Engineer: This site on a putative ArsR-family transcriptional regulator from Alphaproteobacteria mixes methionine and leucines with histidine and both kinds of charge. A binder has to cover the greasy parts while satisfying the polar ones.

The target is: MTAVPRPIVGDTPSPALNGAEAVAALAALGNPTRLHAFRLIVGAAGDGVNVGTLQAMLDTPASTLNHHLNTLVRAGLVRQHRHGREILNLVEAPRVAALAQFLQALTPAADHRFGNLPQD

The starting nanobody is: QVQLVESGGGLVQPGGSLRLSCAASGSIFEPLNVGWYRQAPGKQRELVAHIKISGRTNYADSVKGRFTISRDNAKNTVYLQMNSLKPEDTAVYYCNEEYWYYGGGRGYRVGPGPSWGQGTQVTVSS

In silico complex, binder last:
């Protein structure tokens, strides 16, 4: 794929992830090969990337790559689209945005006050 | 934009060694697949060594057994260790991340990306 990913169109509505969905998405990205595959798929943006190209770039056996892609699809991070004789893998940008919002919600509150300290 | 920056070149006597470095600038991600290329004056740029994110390596016949490509993903850096250097190894050395392209025909092809750094000069002379 090209060097620069296409910009993601901002302000896409993203349903909030529930806990089970967040666990599945994090688990799907928590593998080095799957994360590398995902980075390549993100770089292909709206054009998608076929399995053969991913296999060549990742140097991974076909059965292993297919398992990784299925995991990404089941987690809602990737969708597959048949185009002619090929299956193209595309990023589900709304799911990525929802995961980012889920993680951001885990950021500690910045409004820490020094109230309620003991007065001795 | 992410840029790969070459360093570590220099002047060395025949039989000597150098280690070249290829570091990503402006990115937190390790480069995926990286090739080292060289271009001597009046010659075409040629692939010297290639390393995939999987760890698989390939070498040009002229450098097998003398050059070793390796990666340190914690430092987002790819190295080319060059031992037993010969005058024929004199060239500007470049690193480049492997890209895939939408072809004008069918499918996709893979190869070097379109952007090249300044390179690092290696000179082997008595």
């Amino acid at each position: 794929m090209t060097a620069v990913p296409r910009p993601i169109v901002g302000d896409t509505p993203s349903p909030a992830l529930n806990g089970a969905e967040a666990v599945a998405a994090l688990a799907a990205l928590g593998n080095p090969t799957r994360l590398h595959a995902f980075r390549l798929i993100v770089g292909a943006a709206g054009d998608g990337v076929n399995v053969g190209t991913l296999q060549a770039m990742l140097d991974t056996p076909a059965s292993t790559l297919n398992h990784h892609l299925n995991t990404l699809v089941r987690a809602g991070l990737v969708r597959q689209h048949r185009h002619g004789r090929e299956i193209l893998n595309l990023v589900e940008a709304p799911r990525v945005a929802a995961l980012a919002q889920f993680l951001q919600a885990l950021t500690p509150a910045a409004d820490h006050r020094f109230g309620n300290l003991p007065q001795d | 934009q992410v840029q790969l920056v070459e360093s570590g070149g220099g002047l060395v006597q025949p039989g000597g060694s150098l280690r070249l470095s290829c570091a990503a600038s402006g990115s937190i991600f390790e480069p995926l697949n990286v090739g080292w290329y060289r271009q001597a004056p009046g010659k075409q740029r040629e692939l010297v060594a290639h390393i995939k994110i999987s760890g698989r390596t390939n070498y040009a016949d002229s450098v097998k057994g003398r050059f070793t490509i390796s990666r340190d993903n914690a430092k987002n850096t790819v190295y080319l260790q060059m031992n037993s250097l010969k005058p024929e190894d004199t060239a500007v050395y470049y690193c480049n991340e492997e890209y895939w392209y939408y072809g004008g025909g069918r499918g996709y092809r893979v190869g070097p990306g379109p952007s090249w750094g300044q390179g690092t000069q290696v000179t082997v002379s008595s």

Analyst: The structures and every shift in binding here are computed predictions, not measurements. Numbering is sequential along each chain, with no antibody scheme. Initially, the binder's CDR1 loop meets target His36 and Arg39, CDR2 faces target Asp59, and CDR3 covers target Thr53 and Met57.

Engineer: With that nanobody as the baseline, what does Glu30→Ser/Ser54→Asn/Tyr101→Trp do?

Analyst: It is predicted to be severely damaging. Binder Glu30 hydrogen-bonds to target His36 and forms a salt bridge with Arg39, while binder Ser54 hydrogen-bonds to target Asp59. Serine cannot replace glutamate's charge, but the variant has no reliable pose, and no single edit can be blamed.

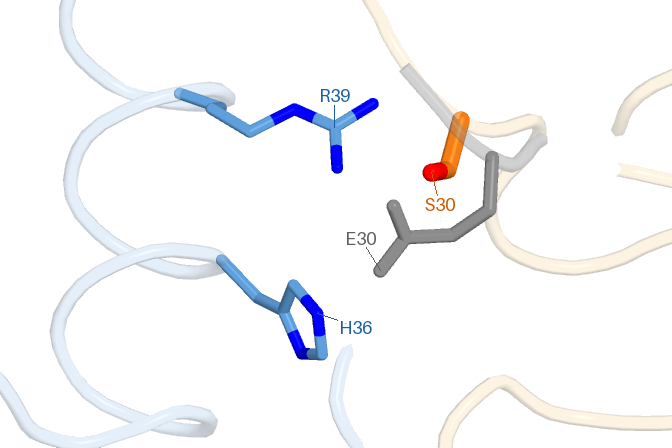
Glu30→Ser is overlaid on the earlier pose, with the old side chain gray, the new one orange, and target His36 and Arg39 blue. Here and below, any dashes link polar atoms that lie close in one sampled model; the discussion ignores those that don't recur across predictions.

Engineer: What about Trp100→Ala?

Analyst: The prediction is highly damaging, with no dependable placement. The tryptophan spans target Met1, Ala44, Val49, Thr53 and Met57, a largely hydrophobic surface that a methyl group presumably cannot cover.

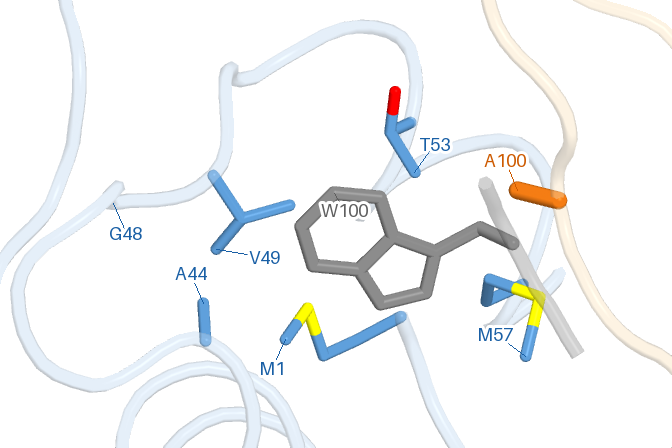
Trp100→Ala is overlaid on the earlier pose near target Ala44, Val49, Thr53 and Met57.

Engineer: And Phe29→Thr, in CDR1?

Analyst: That is also predicted to be severely damaging, leaving the pose uncertain. The ring lies against target Arg39, and threonine probably offers too little surface for that long side chain.

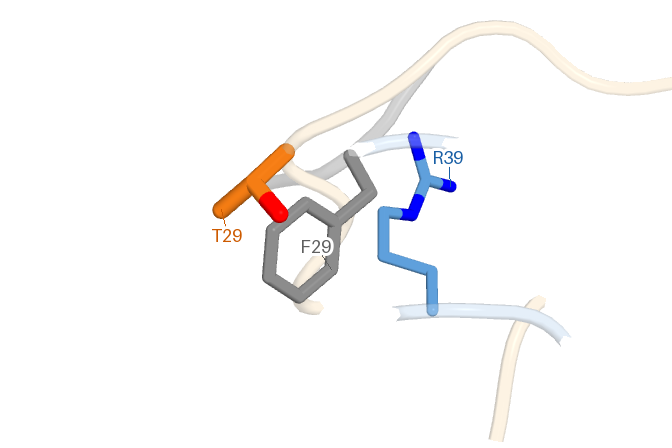
Phe29→Thr is overlaid on the earlier pose beside target Arg39.

Engineer: How does Tyr101→Thr fare?

Analyst: It is predicted to be advantageous and joins the baseline. Neither residue at this CDR3 position touches the target consistently, so contacts do not explain the gain.

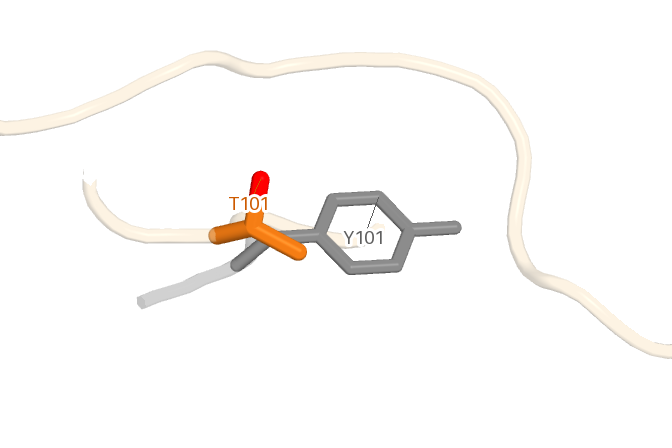
Tyr101→Thr appears with no target residue near enough to draw.

Engineer: What comes of Arg56→Tyr/Tyr102→His/Tyr108→Arg?

Analyst: This round is predicted to be very damaging. The binder docks differently, losing Arg56's salt bridge to target Asp59 and Tyr108's contact with target Thr53. Its new His102 hydrogen-bonds to the target's Val42 backbone and touches Ala45 and Val91, apparently without compensating.

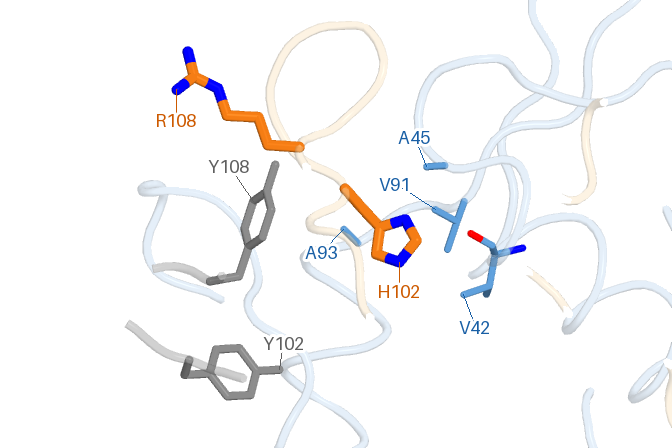
Tyr108→Arg/Tyr102→His appears near target Val42, Ala45 and Val91, with the old binder laid onto the new pose.

Engineer: Consider Lys52→Arg/Tyr102→Leu/Tyr108→Trp.

Analyst: Together they are predicted to be severely damaging. Binder Lys52 hydrogen-bonds to the target's Ala56 backbone, and binder Tyr108 rests on target Thr53. Bulkier replacements may fit poorly, but without a credible pose the cause stays open.

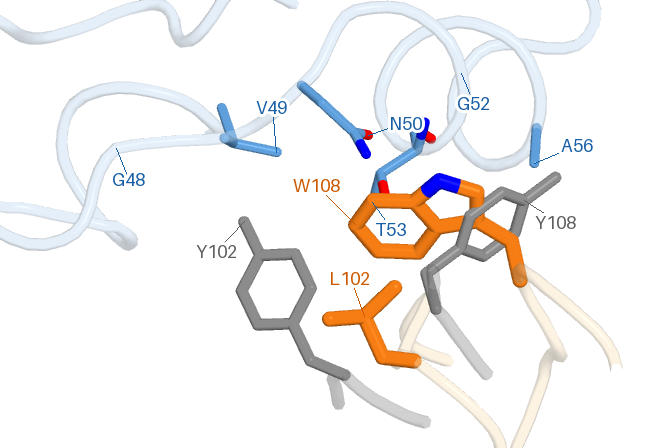
Tyr108→Trp/Tyr102→Leu is overlaid on the earlier pose near target Asn50, Thr53 and Ala56.

Engineer: What does Glu98→Val do?

Analyst: It is predicted to be highly damaging, and no clear pose emerges. This CDR3 glutamate leans on target Met57. Valine is more hydrophobic, but may be too short or too branched to substitute.

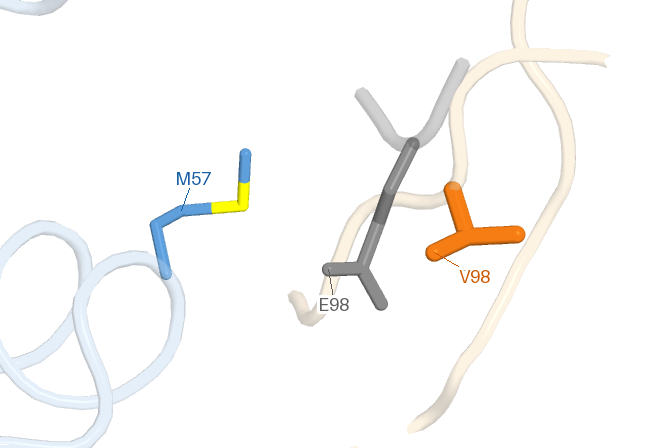
Glu98→Val is overlaid on the earlier pose beside target Met57.

Engineer: And Leu32→Pro/Trp100→Ala/Tyr102→Phe?

Analyst: Severely damaging is the prediction, with the placement unresolved. Binder Leu32 nestles among target His36, Arg39 and Leu40, and proline could distort CDR1. However, removing Trp100 is already very costly alone, so the other edits cannot be judged.

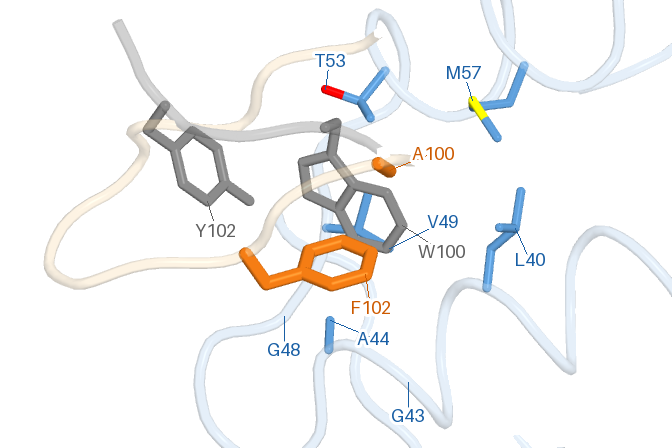
Trp100→Ala/Tyr102→Phe appears with target Leu40, Ala44, Val49, Thr53 and Met57.

Engineer: How about Tyr99→Met?

Analyst: It is predicted to be very damaging, with no trustworthy pose. The tyrosine only grazes target Met57, so contacts explain little; perhaps it supports the shape of CDR3.

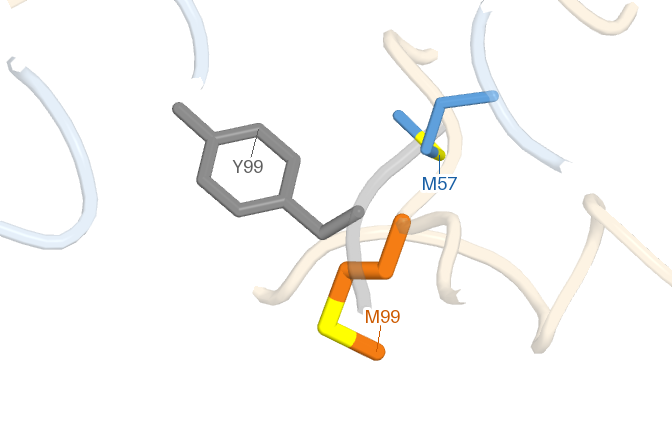
Tyr99→Met is overlaid on the earlier pose beside target Met57.

Engineer: In CDR2, what follows from Ile53→Tyr?

Analyst: It is predicted to be tolerated, essentially neutral, and the baseline keeps isoleucine. Tyrosine retains contact with target His36 and adds Thr33. The pose shifts, gaining CDR3 contacts with target Asn50, Ala56 and Met57 while binder Glu30 and Leu32 leave target Arg39. These changes may cancel.

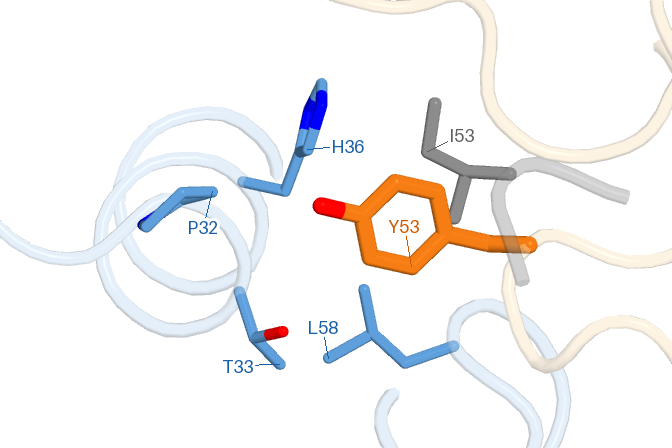
Ile53→Tyr appears with target Thr33, His36 and Leu58.

Engineer: And Ile53→Val?

Analyst: That edit is predicted to be severely damaging, without a settled pose. Valine is only one carbon smaller, which suggests that reaching target His36 matters.

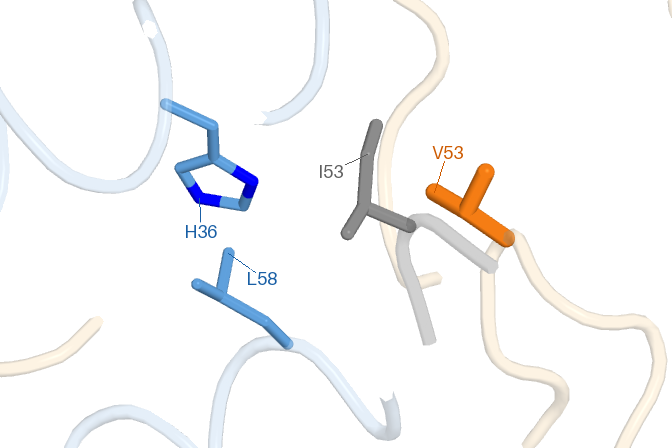
Ile53→Val appears beside target His36 and Leu58.

Engineer: What of Ile53→Thr/Glu98→Asp/Tyr99→Asp?

Analyst: The combination is predicted to be highly damaging. In a shifted pose, threonine only brushes target His36, and neither aspartate holds onto target Met57. All three side chains shrink, so lost reach is plausible, though their effects cannot be separated.

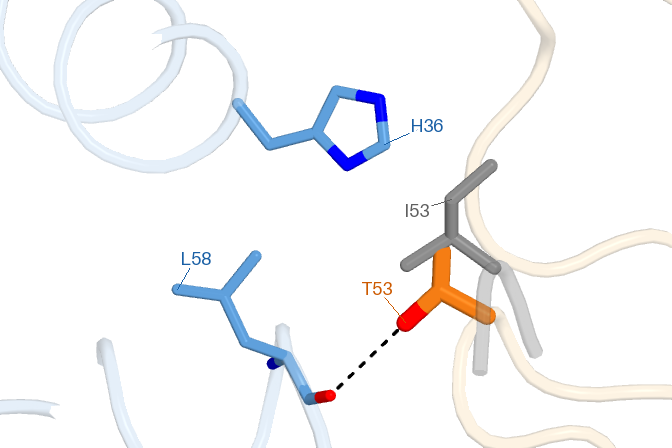
Ile53→Thr appears beside target His36 and Leu58.

Engineer: How does Ile53→Met compare with the baseline?

Analyst: It is predicted to be damaging. Methionine still meets target His36, but binder Ser54 loses its packing against target Asp59. Since isoleucine and tyrosine both serve, the position may need firm bulk as well as length.

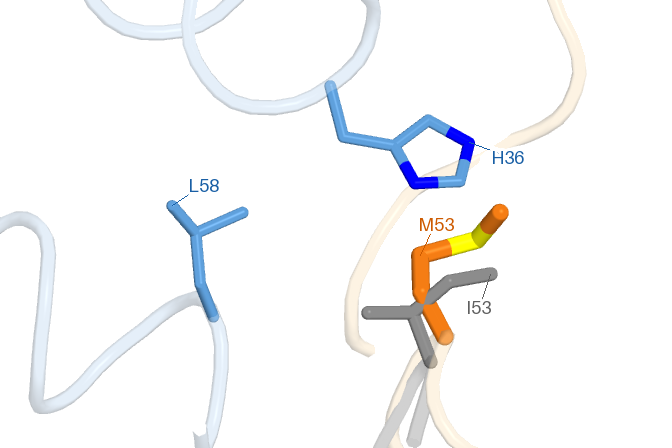
Ile53→Met appears beside target His36 and Leu58.

Engineer: In CDR3, what about Tyr102→Phe/Tyr108→Arg/Val110→Ala?

Analyst: This round is predicted to be advantageous, and all three edits enter the baseline. Binder Phe102 rests on target Met57, where tyrosine had no steady contact, while positions 108 and 110 release target Thr53 and Met57. The pose shifts, bringing binder Ile53 against target Leu58 and binder Trp100 against target Ala56, but breaking Glu30's salt bridge to target Arg39. Better hydrophobic packing may explain the gain, though no edit earns individual credit.

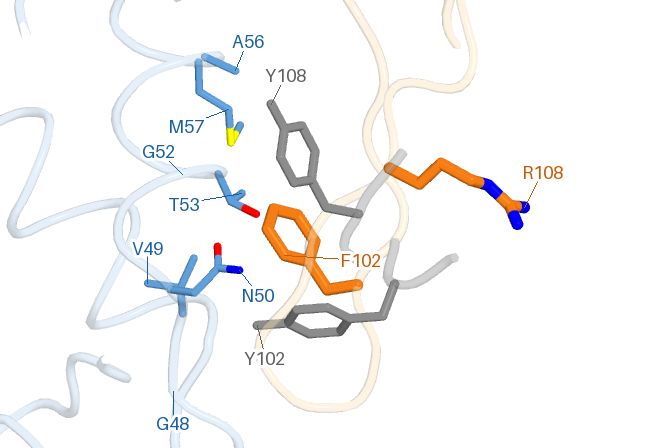
Tyr108→Arg/Tyr102→Phe appears with target Asn50, Thr53, Ala56 and Met57.

Engineer: From there, what does Gly107→Asp do?

Analyst: It is predicted to be severely damaging. The glycine's backbone hydrogen bond to target Thr53 disappears as the pose shifts. Binder Gly105 also loses target Asn50, and binder Phe102 loses target Met57. This stretch of loop probably needs glycine's smallness or flexibility.

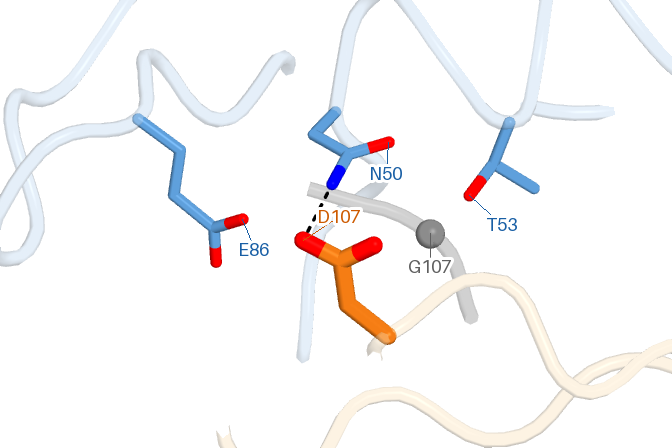
Gly107→Asp appears near target Asn50, Thr53 and Glu86, with the old binder laid onto the new pose.

Engineer: And Phe29→Ile/Glu30→Arg/Gly104→Asn?

Analyst: The prediction is damaging. Binder Ile29 only skims target Arg39, binder Arg30 touches target His36 without glutamate's hydrogen bond, and position 104 loses a faint contact with target Asp47. A looser CDR1 grip is one possible cause.

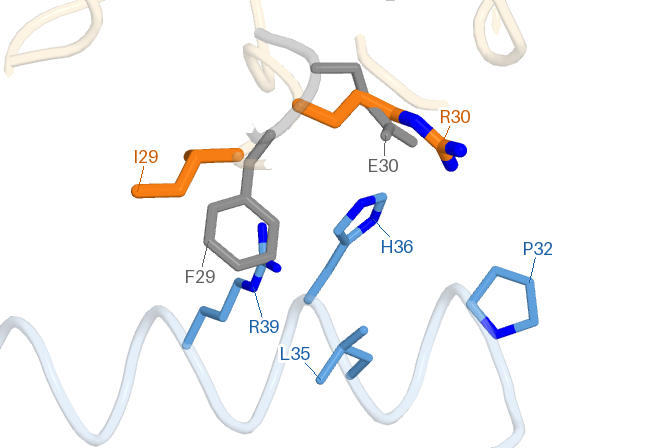
Glu30→Arg/Phe29→Ile appears with target Leu35, His36 and Arg39.

Engineer: What happens with Phe29→Trp/Ile53→Tyr/Gly105→Ser?

Analyst: These edits are predicted to be damaging together. Tryptophan adds contact with target Leu35, but tyrosine gives up target Leu58, and serine trades the backbone hydrogen bond with target Asn50 for packing against Leu88. The losses may outweigh the additions.

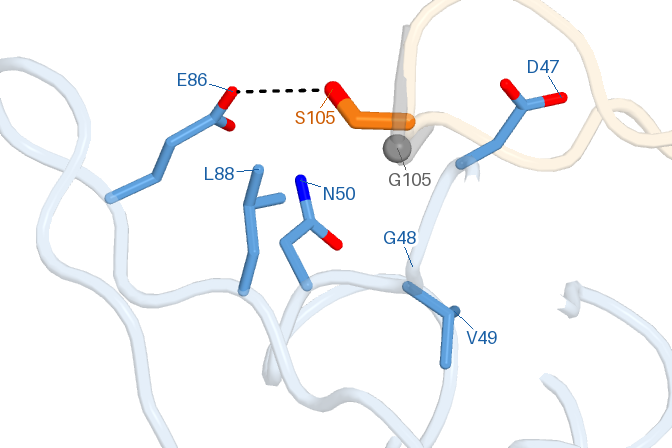
Gly105→Ser appears with target Asn50, Glu86 and Leu88.

Engineer: And Arg56→Gln?

Analyst: It is predicted to be damaging. The arginine forms a salt bridge with target Asp59, which neutral glutamine hardly reaches, suggesting that the charge pairing contributes.

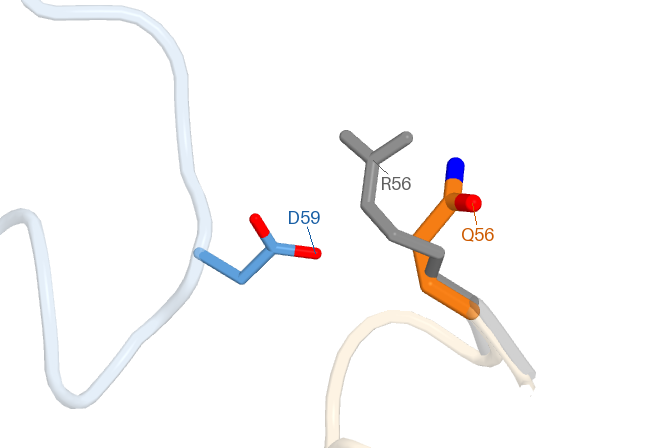
Arg56→Gln appears beside target Asp59.

Engineer: Which design comes out best?

Analyst: The one carrying Tyr101→Thr/Tyr102→Phe/Tyr108→Arg/Val110→Ala. It is predicted to bind better than the start, with moderate confidence in its interface.

Its sequence is: QVQLVESGGGLVQPGGSLRLSCAASGSIFEPLNVGWYRQAPGKQRELVAHIKISGRTNYADSVKGRFTISRDNAKNTVYLQMNSLKPEDTAVYYCNEEYWTFGGGRGRRAGPGPSWGQGTQVTVSS

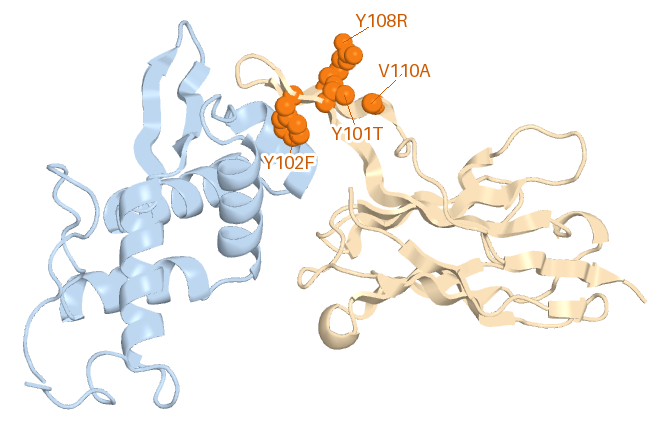
The whole final complex shows the target pale blue, the binder pale orange, and side chains that differ from the start as orange spheres.

Engineer: So what does this target want from a binder?

Analyst: The predictions favor aromatic cover for target Met57, supplied by binder Trp100 and Phe102. Nearby, binder Gly105 and Gly107 make backbone hydrogen bonds to target Asn50 and Thr53, and binder Arg106 pairs with target Glu86.

They also favor binder Phe29 against target Arg39, and a cluster around target His36: binder Glu30 for hydrogen bonding, with Leu32 and a firm, bulky residue such as Ile53 for packing. Target Asp59 suits a positive charge at binder position 56 and a hydrogen-bond donor at 54.

They argue against shrinking binder positions 29, 53 or 100, neutralizing Arg56, or replacing Gly107 with aspartate. Binder Glu98 and Tyr99 also deserve caution, since modest contact does not make a residue expendable.